Biochemist: The target is a helicase-associated domain-containing protein, with this sequence: MHPGQLTLLAQLGRDPVPAPGSQAGGQLPARERAFRRGLAAARFFLEREGHLDVPQRHIETLDDGDHVRLGQWLSNVRRRRSALSPQRQEALAELGL

The starting nanobody is: QVQLQESGGGLVQAGGSLRLSCATSTHILNLINVAWFRQAPGKEREFVAVLNLLENSTDYANSVKNRFTISRDNAKNTVYLQMNSLKPEDTAVYYCAATWRVSIPRPPEEFNNWGQGTQVTVSS

This is the structural model for those sequences.
Amino acid sequence: MHPGQLTLLAQLGRDPVPAPGSQAGGQLPARERAFRRGLAAARFFLEREGHLDVPQRHIETLDDGDHVRLGQWLSNVRRRRSALSPQRQEALAELGL
Amino acid sequence: QVQLQESGGGLVQAGGSLRLSCATSTHILNLINVAWFRQAPGKEREFVAVLNLLENSTDYANSVKNRFTISRDNAKNTVYLQMNSLKPEDTAVYYCAATWRVSIPRPPEEFNNWGQGTQVTVSS
Repeated sequence: MHPGQLTLLAQLGRDPVPAPGSQAGGQLPARERAFRRGLAAARFFLEREGHLDVPQRHIETLDDGDHVRLGQWLSNVRRRRSALSPQRQEALAELGL
Repeated sequence: QVQLQESGGGLVQAGGSLRLSCATSTHILNLINVAWFRQAPGKEREFVAVLNLLENSTDYANSVKNRFTISRDNAKNTVYLQMNSLKPEDTAVYYCAATWRVSIPRPPEEFNNWGQGTQVTVSS
């Protein structure tokens, strides 16, 4: 399994709770940041296409130039839905997932 | 569609303080940038402050730096604008806006969702 795939899978389900009182900018854990980038990519696709039937190999380019493997991200999120934190499950439900 | 609702505006004397609230209808994890804009009569809508929730960072217009603070309460799905040392030139309708763009935007056209606005009036 490639390191990027392991990071994505970990980000989908098992993030540690951030420490209370964390106030410094730019300290969002990498796993949480990756999950939020996945959500942003899904939102961009949804706004453009009107649905989230995304091809498995689809790559969405964010406005900062970075790429998200959105097809794989959505497949993983749908498969692992019940293992996600309550906050992540709610965020996904609001996108219609 | 994301619903944004501002509150906390009102009449205040110069030198006073107000805190504006922006309640969101969506879970805050689905927002990347939340910003405050303002529009005085006869003027264009201008950037005030932005909170980037991905990087946990803030930026401010020069005219409000060190007087205004943007913050959030994730449990309440609410973003705040604390306005201190208010001046008559801060009189405006204040708007909350949001986007899921990952870059940090300042132009109003970069924001996809807007509230209806709340009036802030600062008297001498």

Structural biologist: All the structures and binding outcomes here are computed rather than measured.

Biochemist: Numbering sequentially along each chain, the first step makes N56W and V102K in the nanobody. What happens?

Structural biologist: The pair is predicted to bind far worse. In the baseline, CDR2's N56 only grazes target A24 to G26, while CDR3's V102 rests against target L62 and D64, its backbone hydrogen-bonded to D63. The variant has no reliable pose, so I cannot tell which larger side chain is responsible.

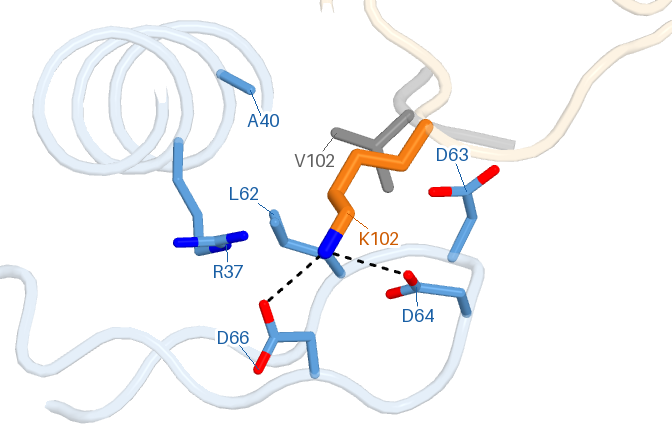
V102K near target L62, D63 and D64, with the old side chain gray, the new one orange and target residues blue. Each close-up shows one of several predicted models, with close polar atoms joined by dashes; a bond that most other predictions lack is treated as absent in the text.

Biochemist: What about L54Q, N56Q and V102H?

Structural biologist: They are predicted to diminish binding greatly, leaving no trustworthy placement. Binder L54 normally lies against target R33, R36 and R37. Arginine's hydrocarbon stem may suit leucine better than glutamine, but the other mutations could matter as much.

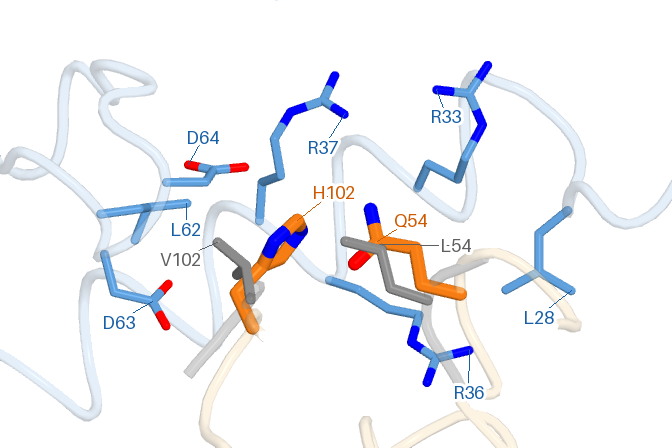
V102H and L54Q, with target R33, R36, R37 and L62 to D64.

Biochemist: And R101I with S103F?

Structural biologist: That design is also predicted to bind far worse. Both original residues touch target D63, with S103 hydrogen-bonding through backbone and side chain. Hydrophobic groups are plausibly poor company for an aspartate, though the model is too uncertain to show new contacts.

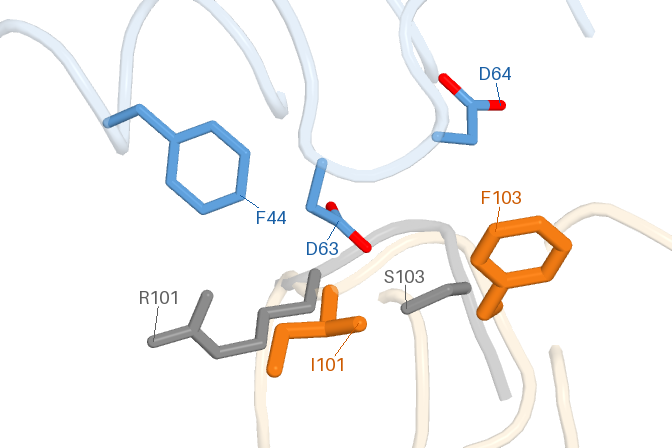
S103F and R101I laid onto the earlier pose, beside target F44, D63 and D64.

Biochemist: What does N56D do alone?

Structural biologist: Predicted binding is about the same, so the starting design stays. The aspartate leans on target L28, where asparagine only brushed the nearby loop. Elsewhere, binder L54 trades target R33 and R37 for A40, and binder S103 loses a hydrogen bond; the changes may cancel.

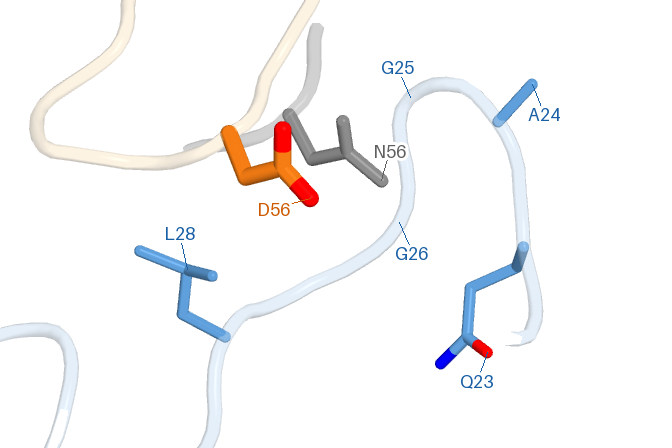
N56D beside target Q23 to G26 and L28.

Biochemist: How do H27Y and L54W fare?

Structural biologist: They leave predicted binding essentially unchanged and are not kept. In a shifted pose, binder W54 gains packing and a backbone hydrogen bond with target L28. Binder Y27 still touches target Q87 but gives up histidine's contacts with E90 and E94, which looks like an even trade.

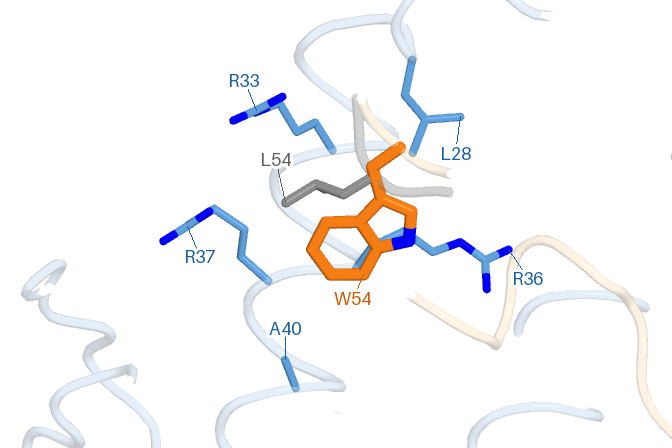
L54W among target L28, R33, R36 and R37.

Biochemist: Next, V102A with S103K?

Structural biologist: This step is predicted to boost binding and becomes the baseline. Alanine keeps valine's contacts with target L62, D63 and D64. Lysine retains the backbone bond to target D63 and lies along D63 and D64, where positive charge should be welcome, although no salt bridge appears. The pose also moves, bringing binder I32 onto target F44. Neither mutation can be credited alone.

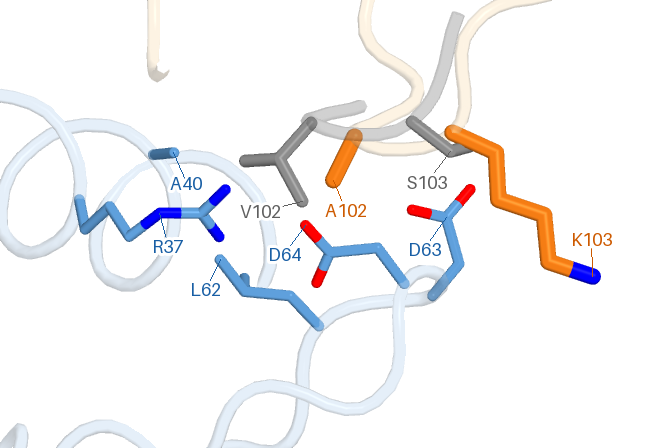
V102A and S103K with target L62, D63 and D64.

Biochemist: From there, what do L29W, R101N and A102T do?

Structural biologist: The result is predicted to bind far worse, with no dependable pose. CDR1's L29 sits among target R36, Q87, R88 and A91, where tryptophan may be too bulky. Binder R101 only skims target F44 and D63, but neither CDR3 mutation can be cleared of blame.

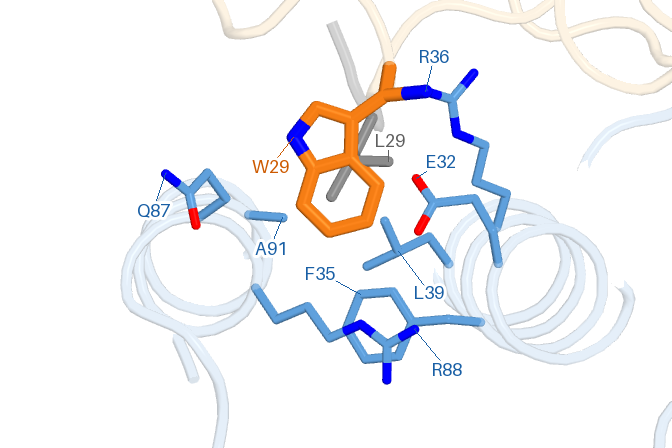
L29W among target R36, Q87, R88 and A91.

Biochemist: What about T26I, I32V and A102V?

Structural biologist: The trio is predicted to bind worse. Isoleucine loses threonine's hydrogen bond to target E94, and the binder's shorter V32 leaves target F44 and scarcely reaches A40. Binder V102 makes the same contacts as alanine, so the CDR1 losses seem the likelier cause.

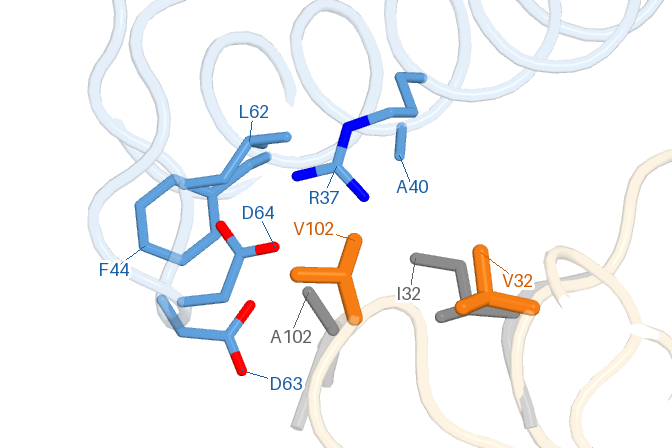
A102V and I32V with target A40, F44 and L62 to D64.

Biochemist: And N30F?

Structural biologist: It is predicted to diminish binding. CDR1's asparagine hydrogen-bonds to target E94 and the backbone of A91. Phenylalanine touches target L39 and A91 but cannot replace those bonds, and as the pose shifts, binder H27 loses its own bonds to target Q87 and E94. Those losses probably outweigh the new packing.

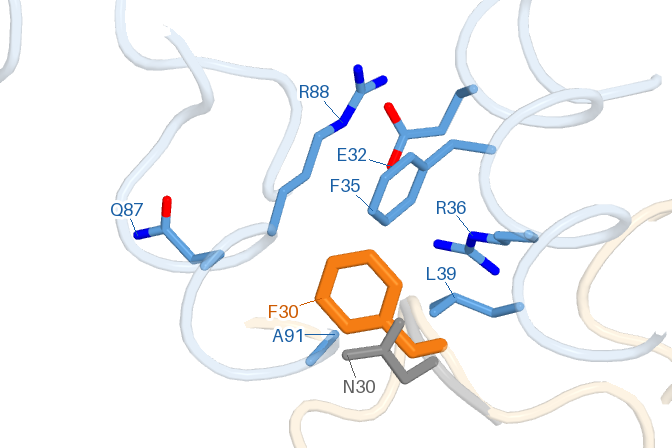
N30F near target L39 and A91, with the old binder laid onto the new pose.

Biochemist: What happens with I28T, L29G and N30F?

Structural biologist: Together they are predicted to bind better, and all three carry forward. With the pose shifted, binder F30 nestles between helices, against target F35, R36, L39, Q87, R88 and A91. Binder L29 previously covered much of that patch, so glycine plausibly makes room for the ring. Binder T28 hydrogen-bonds to target E94, where isoleucine made no lasting contact, and the backbones of T28 and G29 bond to target R43. A mutation that hurts alone can belong to a helpful combination.

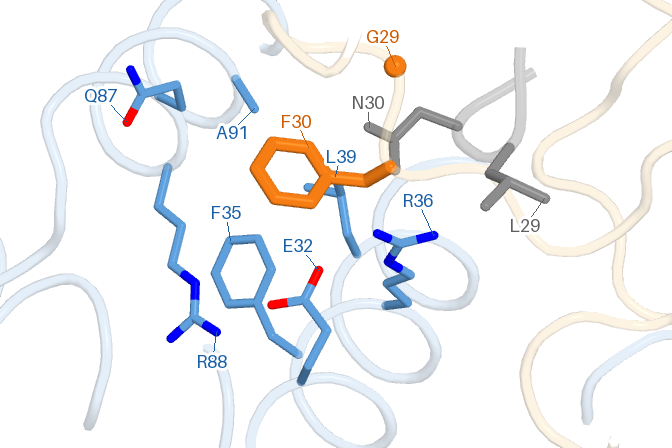
N30F and L29G with target F35, R36, L39, Q87, R88 and A91.

Biochemist: How about F30L, L31E and E55D?

Structural biologist: They are predicted to diminish binding sharply. Leucine retains only target L39 from the ring's patch, and the shorter aspartate loses binder E55's salt bridge to target R37. Binder position 31 keeps its backbone bond to target R36, so the two shortened side chains are the stronger suspects.

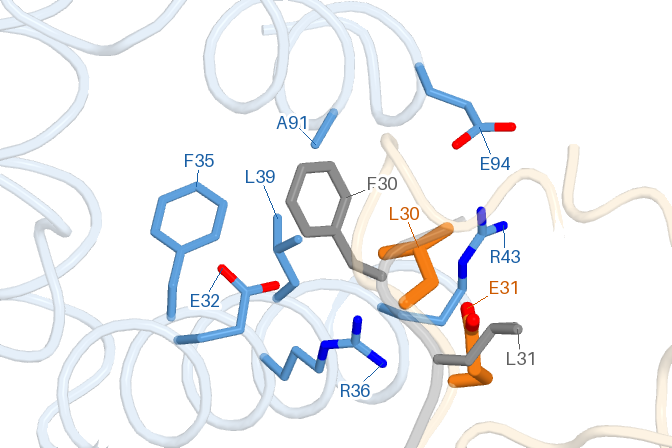
F30L and L31E near target F35, R36, L39 and A91.

Biochemist: And T26S, F30L and L54Y?

Structural biologist: This variant is predicted to bind much worse and cannot be placed reliably. Binder T26 only brushes target Q87, so serine probably costs little. Losing the ring is again a likely cause, though tyrosine might also fit poorly against target R33, R36 and R37.

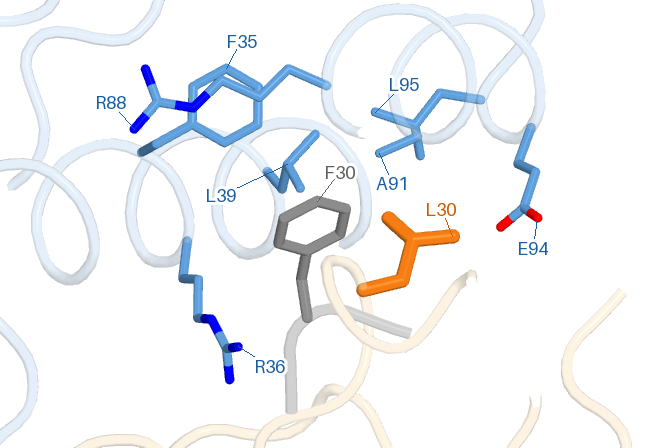
F30L with target F35, R36, L39, R88 and A91.

Biochemist: What comes of T26M, T28V and R101Y?

Structural biologist: Predicted binding is far worse. The pose moves, and neither new CDR1 residue holds a contact, so binder T28's bonds to target R43 and E94 disappear. Tyrosine still meets target F44 but lacks the charge for the salt bridge that binder R101 makes with target E47 in this baseline. Either loss could contribute.

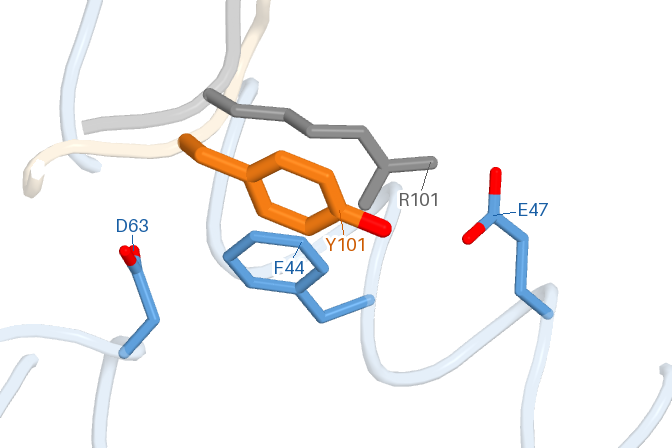
R101Y beside target F44, E47 and D63.

Biochemist: What does F30P do?

Structural biologist: That single mutation is predicted to diminish binding greatly. Proline touches target L39, A40 and R43 but no longer reaches across to Q87, R88 and A91. Neighbouring binder L31 also loses its backbone bond to target R36, perhaps because proline constrains the loop. This supports a need for the large ring here.

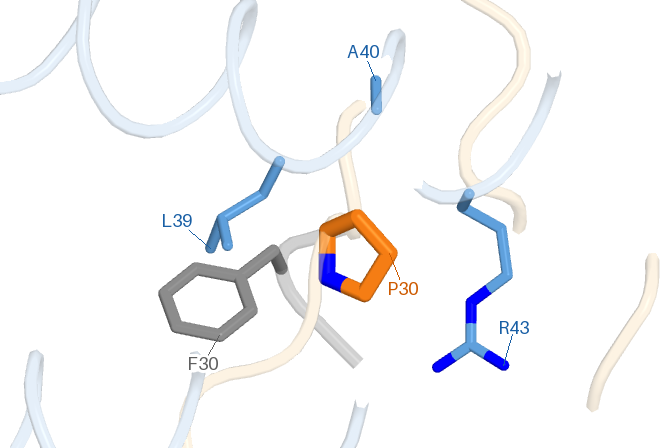
F30P near target L39, A40 and R43, with the old binder laid onto the new pose.

Biochemist: Next, L53F, E55Y and A102R?

Structural biologist: The design is predicted to bind far worse, and its pose is uncertain. Binder L53 has only glancing contact with target L28 and R36. Tyrosine cannot keep the salt bridge to target R37, and arginine may crowd the L62 to D64 loop despite its complementary charge. Lysine and histidine at binder position 102 also accompany large losses, though never alone.

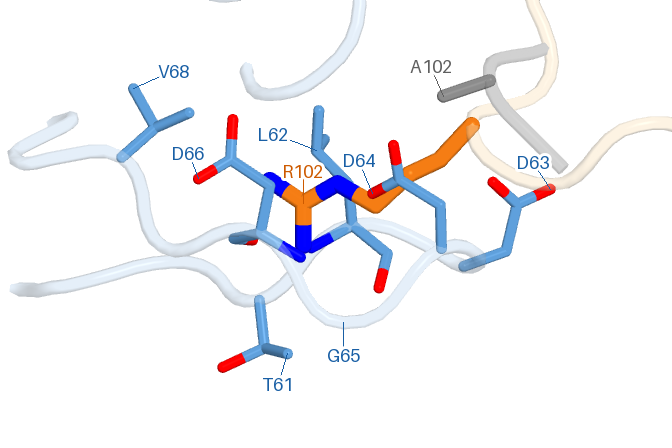
A102R laid onto the earlier pose, beside target L62, D63, D64 and D66.

Biochemist: How do L31F, T99D and P105R fare?

Structural biologist: They are predicted to boost binding and join the baseline. Phenylalanine keeps leucine's backbone bond to target R36, while CDR3 positions 99 and 105 have no persistent contact before or after. Elsewhere, binder R106 gains a salt bridge to target D63, and binder N56 meets target Q27. The benefit may come indirectly through loop shape, and I cannot assign it to one mutation.

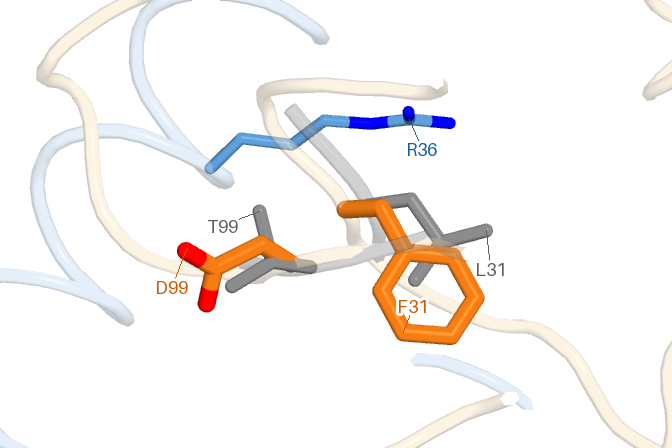
L31F and T99D, with target R36.

Biochemist: And P107E?

Structural biologist: It is predicted to bind better and is kept. Neither proline nor glutamate steadily touches the target. However, binder R105 takes over the salt bridge to target D63 from binder R106, and binder G29 regains its backbone bond to target R43. Removing proline may let CDR3 settle differently, but the contacts offer no direct explanation.

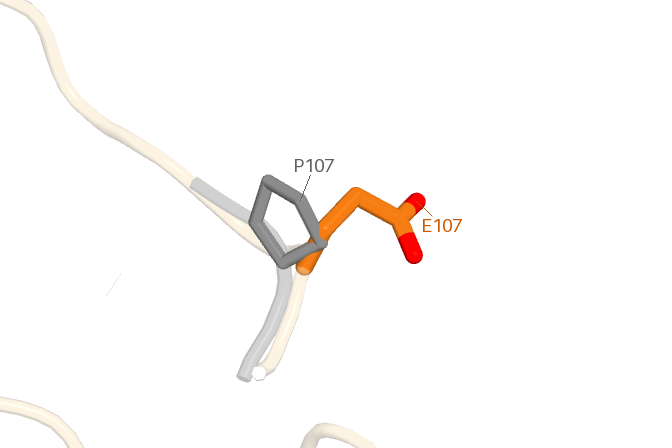
P107E, with no target residue close enough to draw.

Biochemist: What about T28L, D99T and A102V?

Structural biologist: This combination is predicted to diminish binding greatly. Leucine loses threonine's contacts with target R43, E90, A91 and E94, and in the shifted pose binder E55 loses its salt bridge to target R37. Binder position 99 remains clear of the target and valine preserves alanine's contacts, although either could act indirectly.

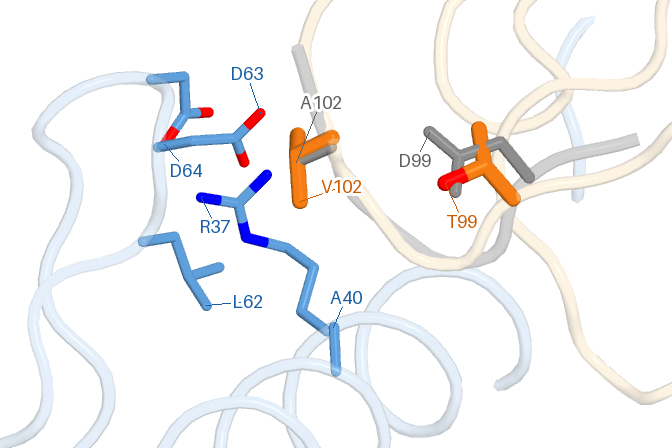
A102V and D99T with target R37, A40 and L62 to D64.

Biochemist: What happens with T28G?

Structural biologist: Predicted binding hardly changes, so the baseline stands. Glycine only grazes target Q87, E90, A91 and E94, and threonine's hydrogen bonds to target R43 and E94 vanish as the pose moves. Those bonds therefore seem dispensable. If valine and leucine do harm here, a poorly fitting hydrophobic side chain is the likelier reason.

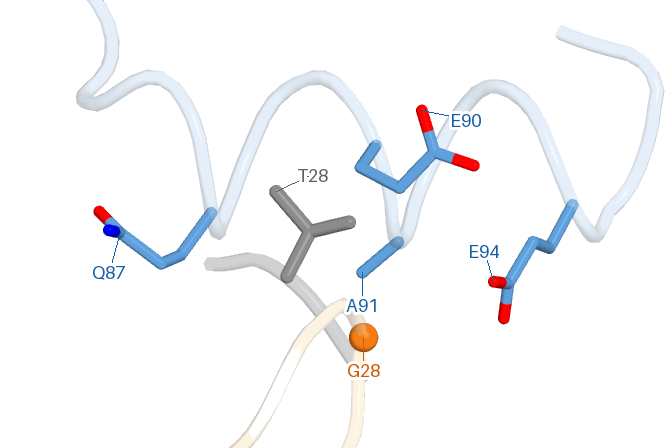
T28G beside target Q87, E90, A91 and E94.

Biochemist: Which design is best overall?

Structural biologist: The one carrying I28T, L29G, N30F, L31F, T99D, V102A, S103K, P105R and P107E. It is predicted to bind far better than the start, with a confidently modelled interface. Its sequence is: QVQLQESGGGLVQAGGSLRLSCATSTHTGFFINVAWFRQAPGKEREFVAVLNLLENSTDYANSVKNRFTISRDNAKNTVYLQMNSLKPEDTAVYYCAADWRAKIRREPEEFNNWGQGTQVTVSS

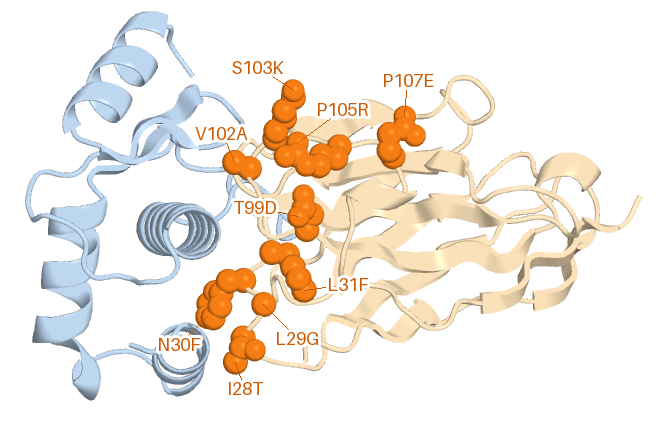
The final complex, with the target pale blue, the binder pale orange and side chains that differ from the start as orange spheres.

Biochemist: So what does this target want from a binder?

Structural biologist: The predictions favor phenylalanine at binder position 30, between the target helices bearing F35, R36 and L39 and Q87, R88 and A91, apparently with glycine at 29 to leave room. The surrounding CDR1 backbone bonds to target R36 and R43, and binder position 28 accepts threonine or glycine. In CDR2, leucine at 54 lies along the target's arginines and glutamate at 55 pairs with target R37.

In CDR3, W100 covers target A40, R43, F44 and E47, though no step tests it. The target's acidic L62 to D64 loop appears to suit a small residue at binder position 102, with positive side chains at 103 and 105. Glutamate is favored over proline at 107, even without contact.

The predictions argue against shrinking the ring at binder position 30, or introducing it with its neighbours unchanged. More tentatively, since these mutations come in groups, they disfavor hydrophobic side chains at 28, bulk at 29 or 102, and replacing the glutamate at 55 or the arginine at 101.